# A minibinder on the sheet of a YokE-like PH domain

The binder covers a stretch of β-sheet on its target, the YokE-like PH domain-containing protein of Alkalihalobacillus trypoxylicola, together with adjoining loops and one side of a helix. This surface mixes aromatic, aliphatic and charged side chains with exposed backbone.

Target sequence: MLPIVKQKCVEIRQEIHWTEKRIIESSFHIILDKKQLLIKDEKIPISKILDISYRIDQKQSSIGYLYLHTIHGVRTFHIREDPTYFIEIFKKIRSETEQYG

Starting binder, 84 residues: GLNLNGKEFSEEELKKLSPDGKELYKALENGDVKKAKEILEKYAKSFNPERIIREYLRKAKKEGKSASFVLSDFIAILYPELAQ

Backbone model:
């Protein structure tokens, strides 16, 4: 039985208050199970996700990138935590689903 | 997450691409899936890009869209600053 897994994602926003730039960071989790990936209130069936990849520059980046390769295109999320276990579970779920979908 | 469905790049935008960006566009234009895979694997990890590339090229061809539309699906991988 494959676990339900979460990946923490961050959102970075700039707000301009007259002459001042402010950087605001918030976070949310994307949640993966056998049926779907939940992104806030959006649900994406596993069958629509072709693959998941990531990019992390170990030398300079405190922020990395997670890429959802969907049948409709690529969606990008910012991450600060290692996504490899999350991706590993996705690949196992996807492999089980590929037989029937 | 960002959804950039079918963005067409202008000739000026294409000229500003890095060498790898230009090579990726050329590979996608020619349907050279292996070359496109080699380029993308320099930047992103833990995926099988060949299947993704084939699916996006197939969809673009079915819809009468150019390699520029397929490039837009991968732009955030090469240039993550543009995904903001």
């Amino acid at each position: 039985m494959l676990p339900i897994v979460k990946q923490k994602c961050v959102e970075i926003r700039q707000e301009i208050h007259w002459t001042e730039k402010r950087i605001i960071e918030s976070s949310f989790h994307i949640i993966l199970d056998k049926k779907q990936l939940l992104i806030k209130d959006e649900k994406i069936p596993i069958s629509k996700i072709l693959d998941i990849s990531y990019r992390i520059d170990q030398k300079q980046s405190s922020i990395g990138y997670l890429y959802l390769h969907t049948i409709h295109g690529v969606r990008t999320f910012h991450i600060r935590e290692d996504p490899t276990y999350f991706i590993e579970i996705f690949k196992k779920i996807r492999s089980e689903t590929e037989q029937y979908g | 997450g960002l959804n950039l469905n079918g963005k067409e790049f202008s000739e000026e935008e294409l000229k500003k691409l890095s060498p790898d960006g230009k090579e990726l566009y050329k590979a996608l234009e020619n349907g050279d899936v292996k070359k496109a895979k080699e380029i993308l694997e320099k930047y992103a990890k833990s995926f099988n890009p060949e299947r993704i590339i084939r699916e996006y090229l197939r969809k673009a061809k079915k819809e009468g869209k150019s390699a520029s539309f397929v490039l837009s699906d991968f732009i955030a991988i090469l240039y993550p600053e543009l995904a903001q």

All structures and verdicts on binding here come from prediction rather than experiment. Each step mutates the incumbent, the best design so far, and is judged against it.

## The binder's C-terminal region

Step 1 changes D to Y at position 73 and A to V at position 83. Binder D73, in a helix, grazes target G73 and V74, while loop residue A83 rests on target T76. The predicted effect is positive, and both mutations are kept. Y73 now lies against target G73, and V83 stays on T76. Better packing or the loss of a charge may help, but neither mutation is tested alone.

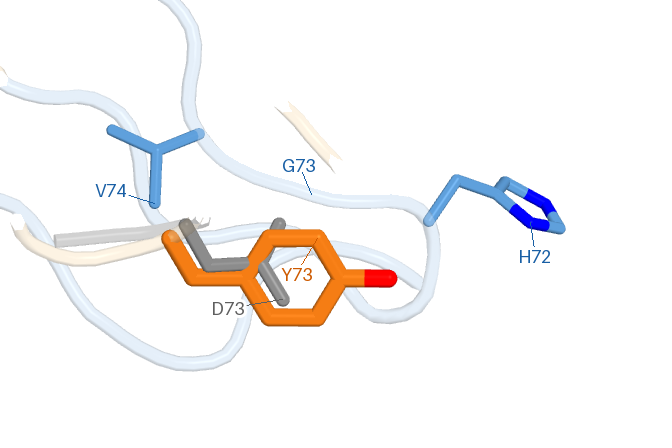
D to Y at position 73 beside target H72, G73 and V74, with the old side chain gray, the new one orange and target residues blue. These views use one predicted model apiece and draw its polar contacts as dashes; the description keeps to bonds found in a majority of the models.

## The paired strand and its neighbours

Step 2 changes K to V at position 45, where the binder's strand makes a backbone hydrogen bond with target Y54 and leans against it. The predicted effect is negative. Valine preserves both interactions, so the contacts leave the loss unexplained.

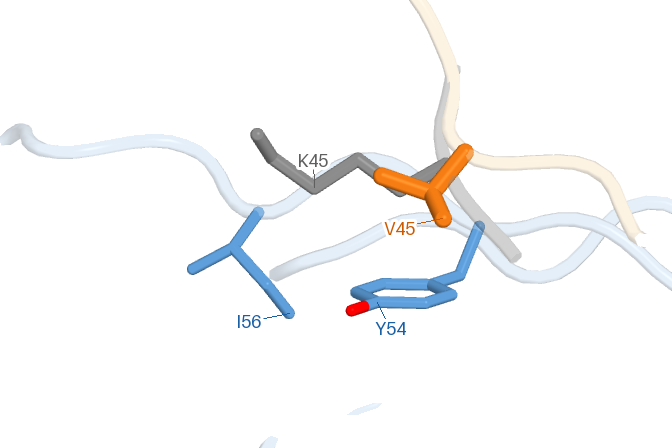
K to V at position 45, with target Y54 and I56.

Step 3 combines A to G at position 44 with I to F at position 52. Binder A44, on the strand, skims target S53 and Y54; the helical isoleucine meets target D51 and H69. The pair has a negative predicted effect. F52 adds target L50, but binder A76 loses its packing with target Y67, and binder I77 and P80 lose contacts with target R55. Glycine's flexibility or the ring's bulk may disturb the fit.

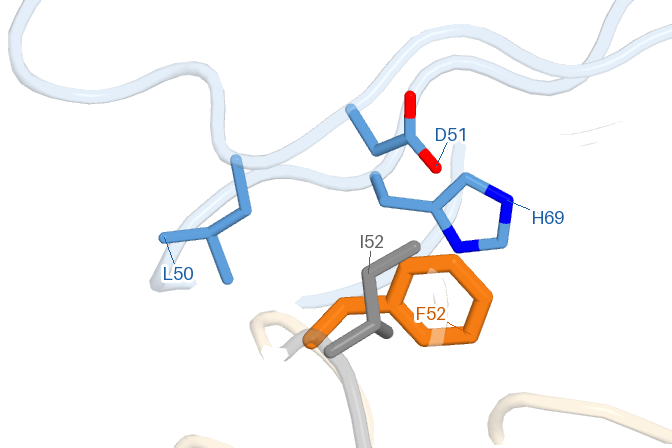
I to F at position 52, with target L50, D51 and H69.

Step 4 changes F to P at loop position 47 and I to Y at position 52. Both old residues touch target D51, and the isoleucine also touches H69. The predicted effect is neutral, and the incumbent stays. P47 contacts target I87 and K91 instead, while Y52 adds target L50. Gains and costs may cancel.

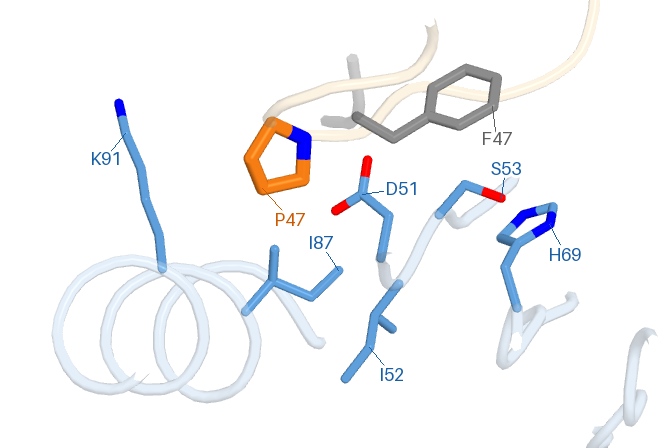
F to P at position 47, with target D51, I52, S53, H69, I87 and K91.

Step 5 changes S to D at strand position 46, which here only brushes target D51 and I52. The predicted effect is strongly negative. D46 sits against target Y54 and I87, with a backbone hydrogen bond to K91, while binder A76 loses its packing with target Y67. Stripping water from a carboxylate beside nonpolar groups is a likely cost.

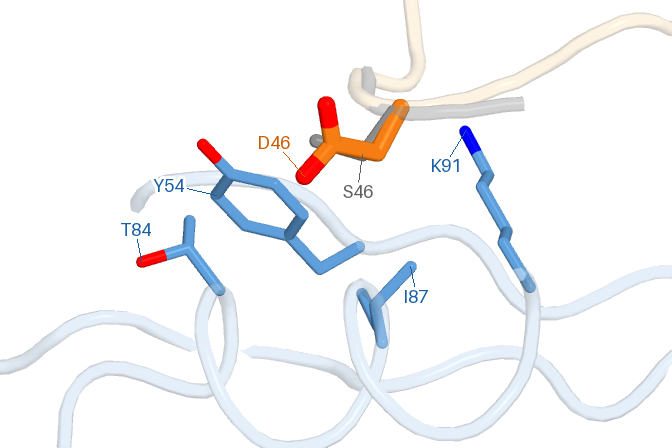
S to D at position 46, with target Y54, T84, I87 and K91.

## Around target L50 and the sheet edge

Step 6 changes E to F at position 55, a helical site resting on target L50. The predicted effect is positive, and F55 joins the incumbent. The ring spans target L50 and I71, although binder Y56 loses contact with L50. These aliphatic side chains probably suit an aromatic face better than a charge.

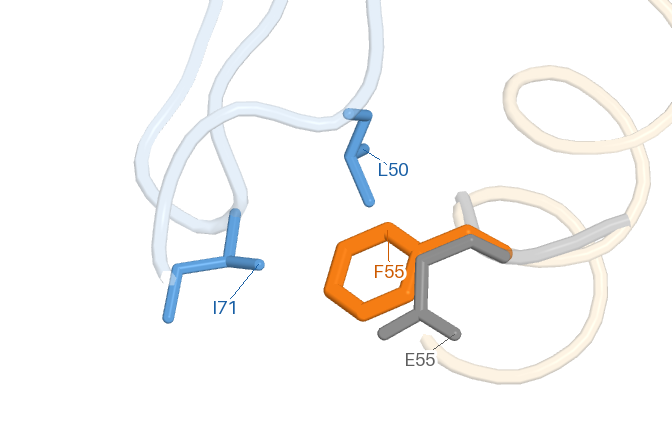
E to F at position 55, with target L50 and I71.

Step 7 changes F to I at position 47 and F to R at position 55. The first ring currently touches target S53 and H69, the second L50 and I71. Together the mutations have a strongly negative predicted effect. I47 meets target D51, I87, F90 and K91, while the new arginine keeps only L50. Returning charge to that nonpolar patch may hurt, though I47 could share the blame.

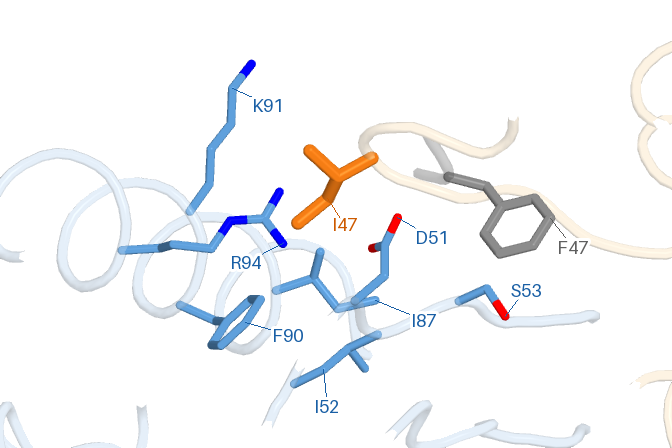
F to I at position 47, with target D51, I52, S53, I87, F90, K91 and R94.

Step 8 changes P to L at position 49, which begins a binder helix and has no lasting target contact. The predicted effect is negative. Leucine grazes target D51 and binder S46 gains a hydrogen bond to it, but binder F47 leaves target S53 and H69. Proline may help shape the preceding loop.

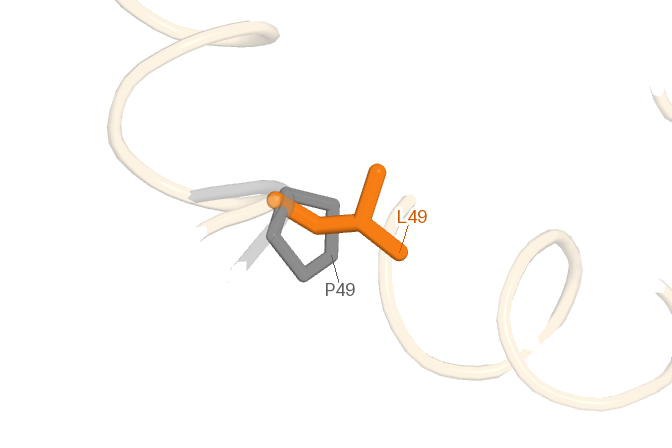
P to L at position 49, with no target residue near enough to draw.

Step 9 changes Y to S at position 43, just before the binder's strand and in light contact with target Y54 and R55. Here the predicted effect is negative. Serine only skims R55; binder F47 loses target H69, and binder L78 loses its backbone hydrogen bond to target R55. The tyrosine may support the interface indirectly.

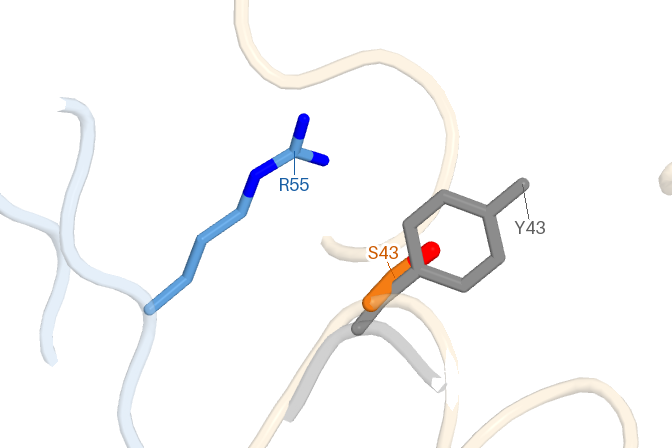
Y to S at position 43, with target R55.

Step 10 changes F to I at position 55 and V to S at position 83. The ring covers target L50 and I71, and the valine touches T76. Their replacement has a negative predicted effect. Serine retains T76, but isoleucine misses I71, and binder Y56 loses its hydrogen bond to target G73. Shorter reach at 55 is a plausible but unisolated cause.

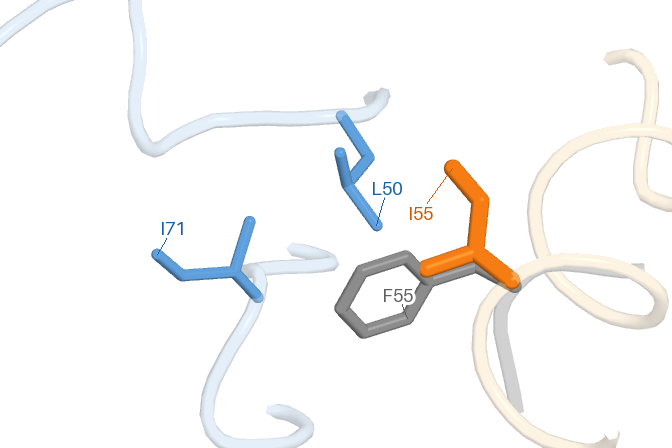
F to I at position 55, with target L50 and I71.

Step 11 changes K to Q at position 45, paired with target Y54, and F to Y at position 47, against target S53 and H69. The predicted effect is negative. Q45 preserves the pairing, while Y47 shifts to target K91 and bonds through its backbone to target D51. Either mutation could be responsible.

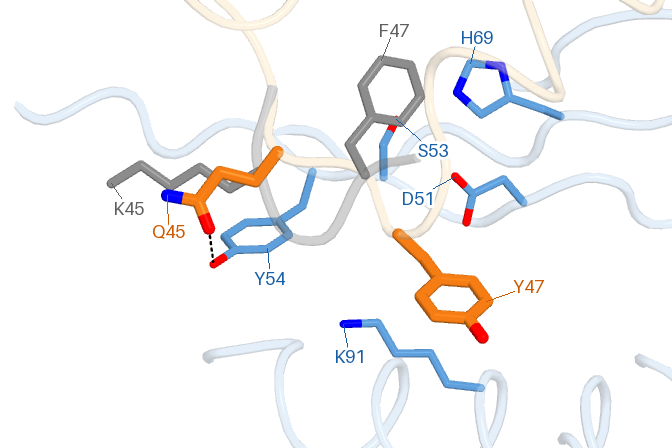
F to Y at position 47 and K to Q at position 45, with target D51, S53, Y54, H69 and K91.

## The sheet face and its borders

Step 12 changes N to D at loop position 48 and L to E at helical position 78, whose backbones hydrogen-bond to target D51 and R55, respectively. A large negative predicted effect follows. Both bonds persist, E78 touches target Y67, and binder E81 gains a salt bridge with target R55. However, binder A76 and I77 lose backbone bonds to target Y67 and R55. That disruption, or repulsion near target D51, may outweigh the gains.

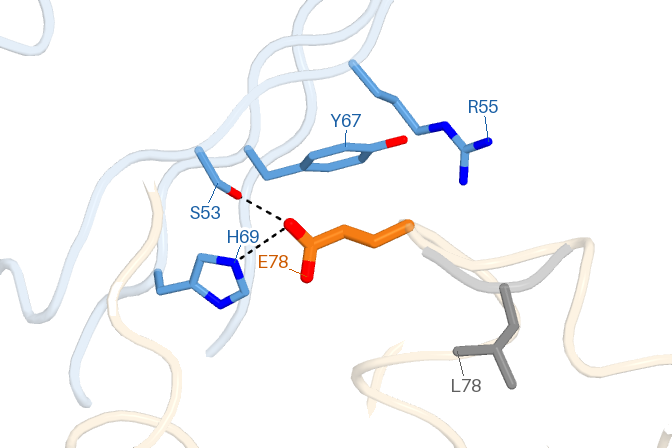
L to E at position 78, with target S53, R55, Y67 and H69 and the old binder overlaid on the new pose.

Step 13 changes S to Y at position 46 and Y to M at position 56. In this incumbent, S46 contacts target Y54, I87 and K91, while helical Y56 hydrogen-bonds to the backbone of target T70 and G73. The predicted effect is strongly negative. Y46 adds target T84 and E88, but methionine only brushes the surface. Losing the hydroxyl's bonds at 56 may be costly, as may crowding at 46.

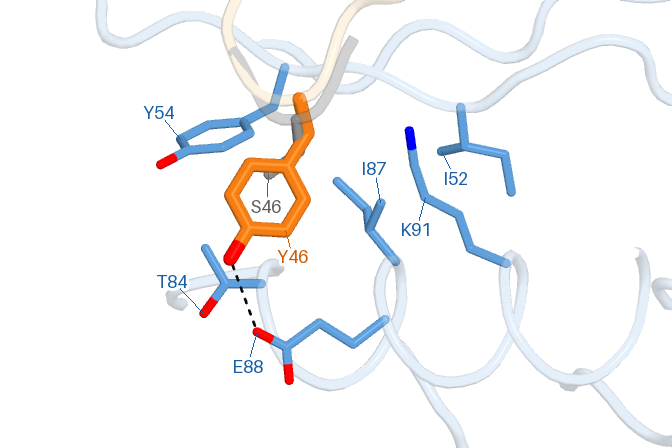
S to Y at position 46, with target I52, Y54, T84, I87, E88 and K91.

Step 14 changes Y to N at position 73, where the ring lies on target G73. The predicted effect is neutral, so Y73 stays. Asparagine makes only glancing contact with target G73 and V74, suggesting that the ring's packing is dispensable.

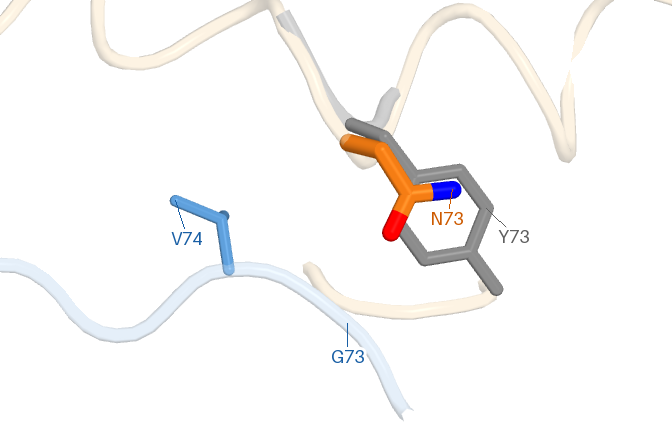
Y to N at position 73, with target G73 and V74.

Step 15 changes F to Y at position 55, over target L50 and I71. With a negligible predicted effect, the incumbent stands. Tyrosine keeps both contacts and adds a hydrogen bond to the backbone of I71, which may merely replace a bond to water.

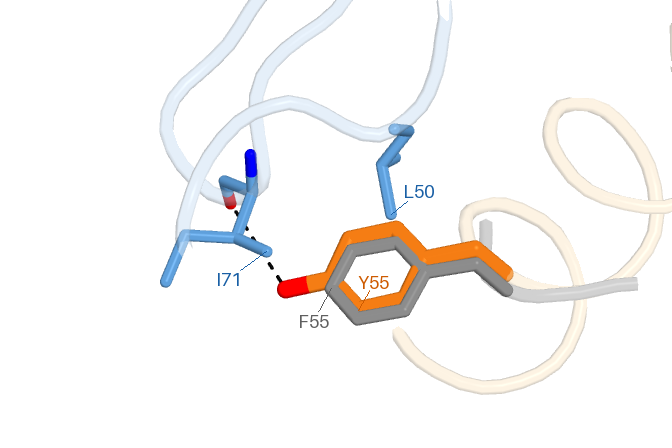
F to Y at position 55, with target L50 and I71.

Step 16 changes Y to N at position 43 and Y to A at position 73. The first ring skims target Y54 and R55; the second rests on G73. The predicted effect is negative. Both replacements make only faint contact, and binder L78 loses its bond to target R55. The resemblance to step 9 points to position 43, without clearing the alanine.

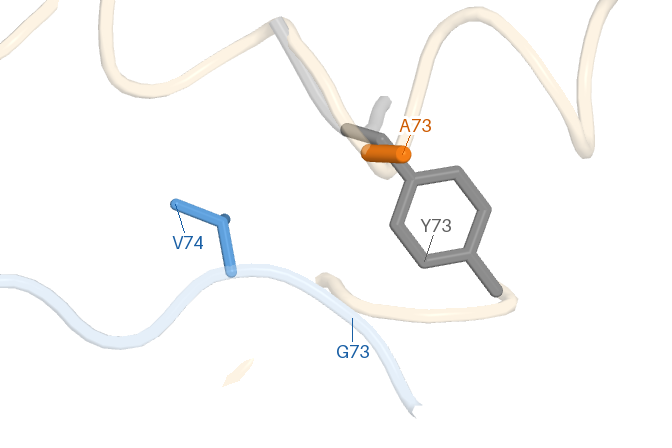
Y to A at position 73, with target G73 and V74.

Step 17 changes F to S at position 47 and I to A at position 52. The ring touches target S53 and H69, and the isoleucine target L50, D51 and H69. The predicted effect is positive, and both are kept. S47 hydrogen-bonds to target D51 and the backbone of target I52, nestling against F90 and K91, while A52 retains only target H69. Binder Y43 gains a backbone bond with target I56. The smaller side chains may together allow longer strand pairing.

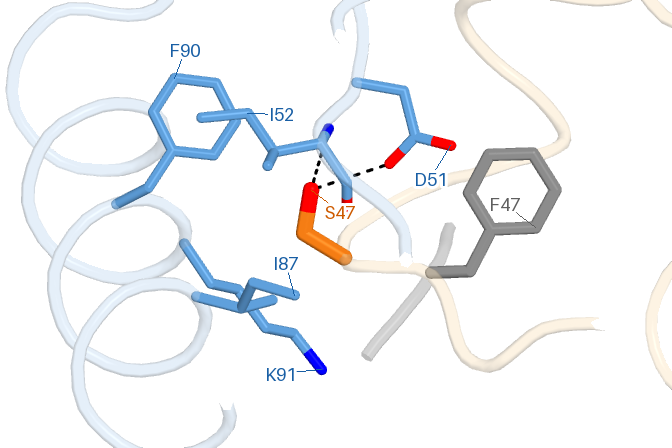
F to S at position 47, with target D51, I52, I87, F90 and K91 and the old binder overlaid on the new pose.

## The interface as a whole

The best design carries S47, A52, F55, Y73 and V83. Its predicted binding is far better than the starting design's, and its interface is modelled with confidence.

Final sequence: GLNLNGKEFSEEELKKLSPDGKELYKALENGDVKKAKEILEKYAKSSNPERAIRFYLRKAKKEGKSASFVLSYFIAILYPELVQ

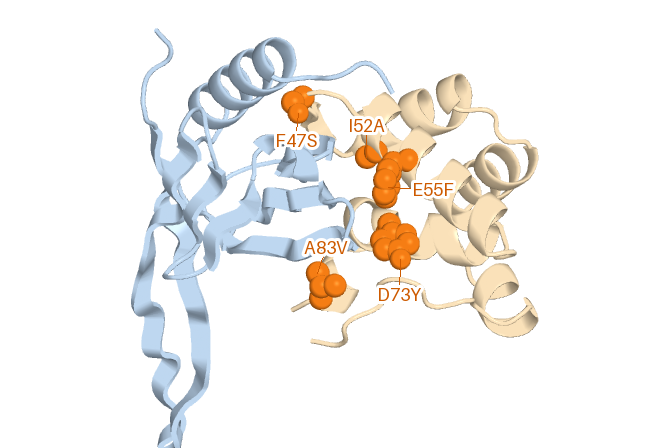
The final complex, with the target pale blue, the binder pale orange and mutated side chains as orange spheres.

The predictions favor a binder whose backbone at 43, 45 and 47 pairs with target I56, Y54 and I52, and whose backbone at 76 to 78 bonds to target Y67 and R55. They favor an aromatic ring at 55 spanning target L50 and I71, and small, polar serine at 47 together with alanine at 52. Binder Y43, K45 and P49 are worth retaining, as probably is Y56 with its bonds to the target backbone. Position 73 accepts uncharged tyrosine or asparagine, and valine at 83 covers target T76, though its own contribution is untested.

The predictions disfavor aspartate at 46 and, less certainly, charge at 55 or added acids at 48 and 78. Extra contacts alone do not ensure improvement, especially when existing backbone hydrogen bonds are lost.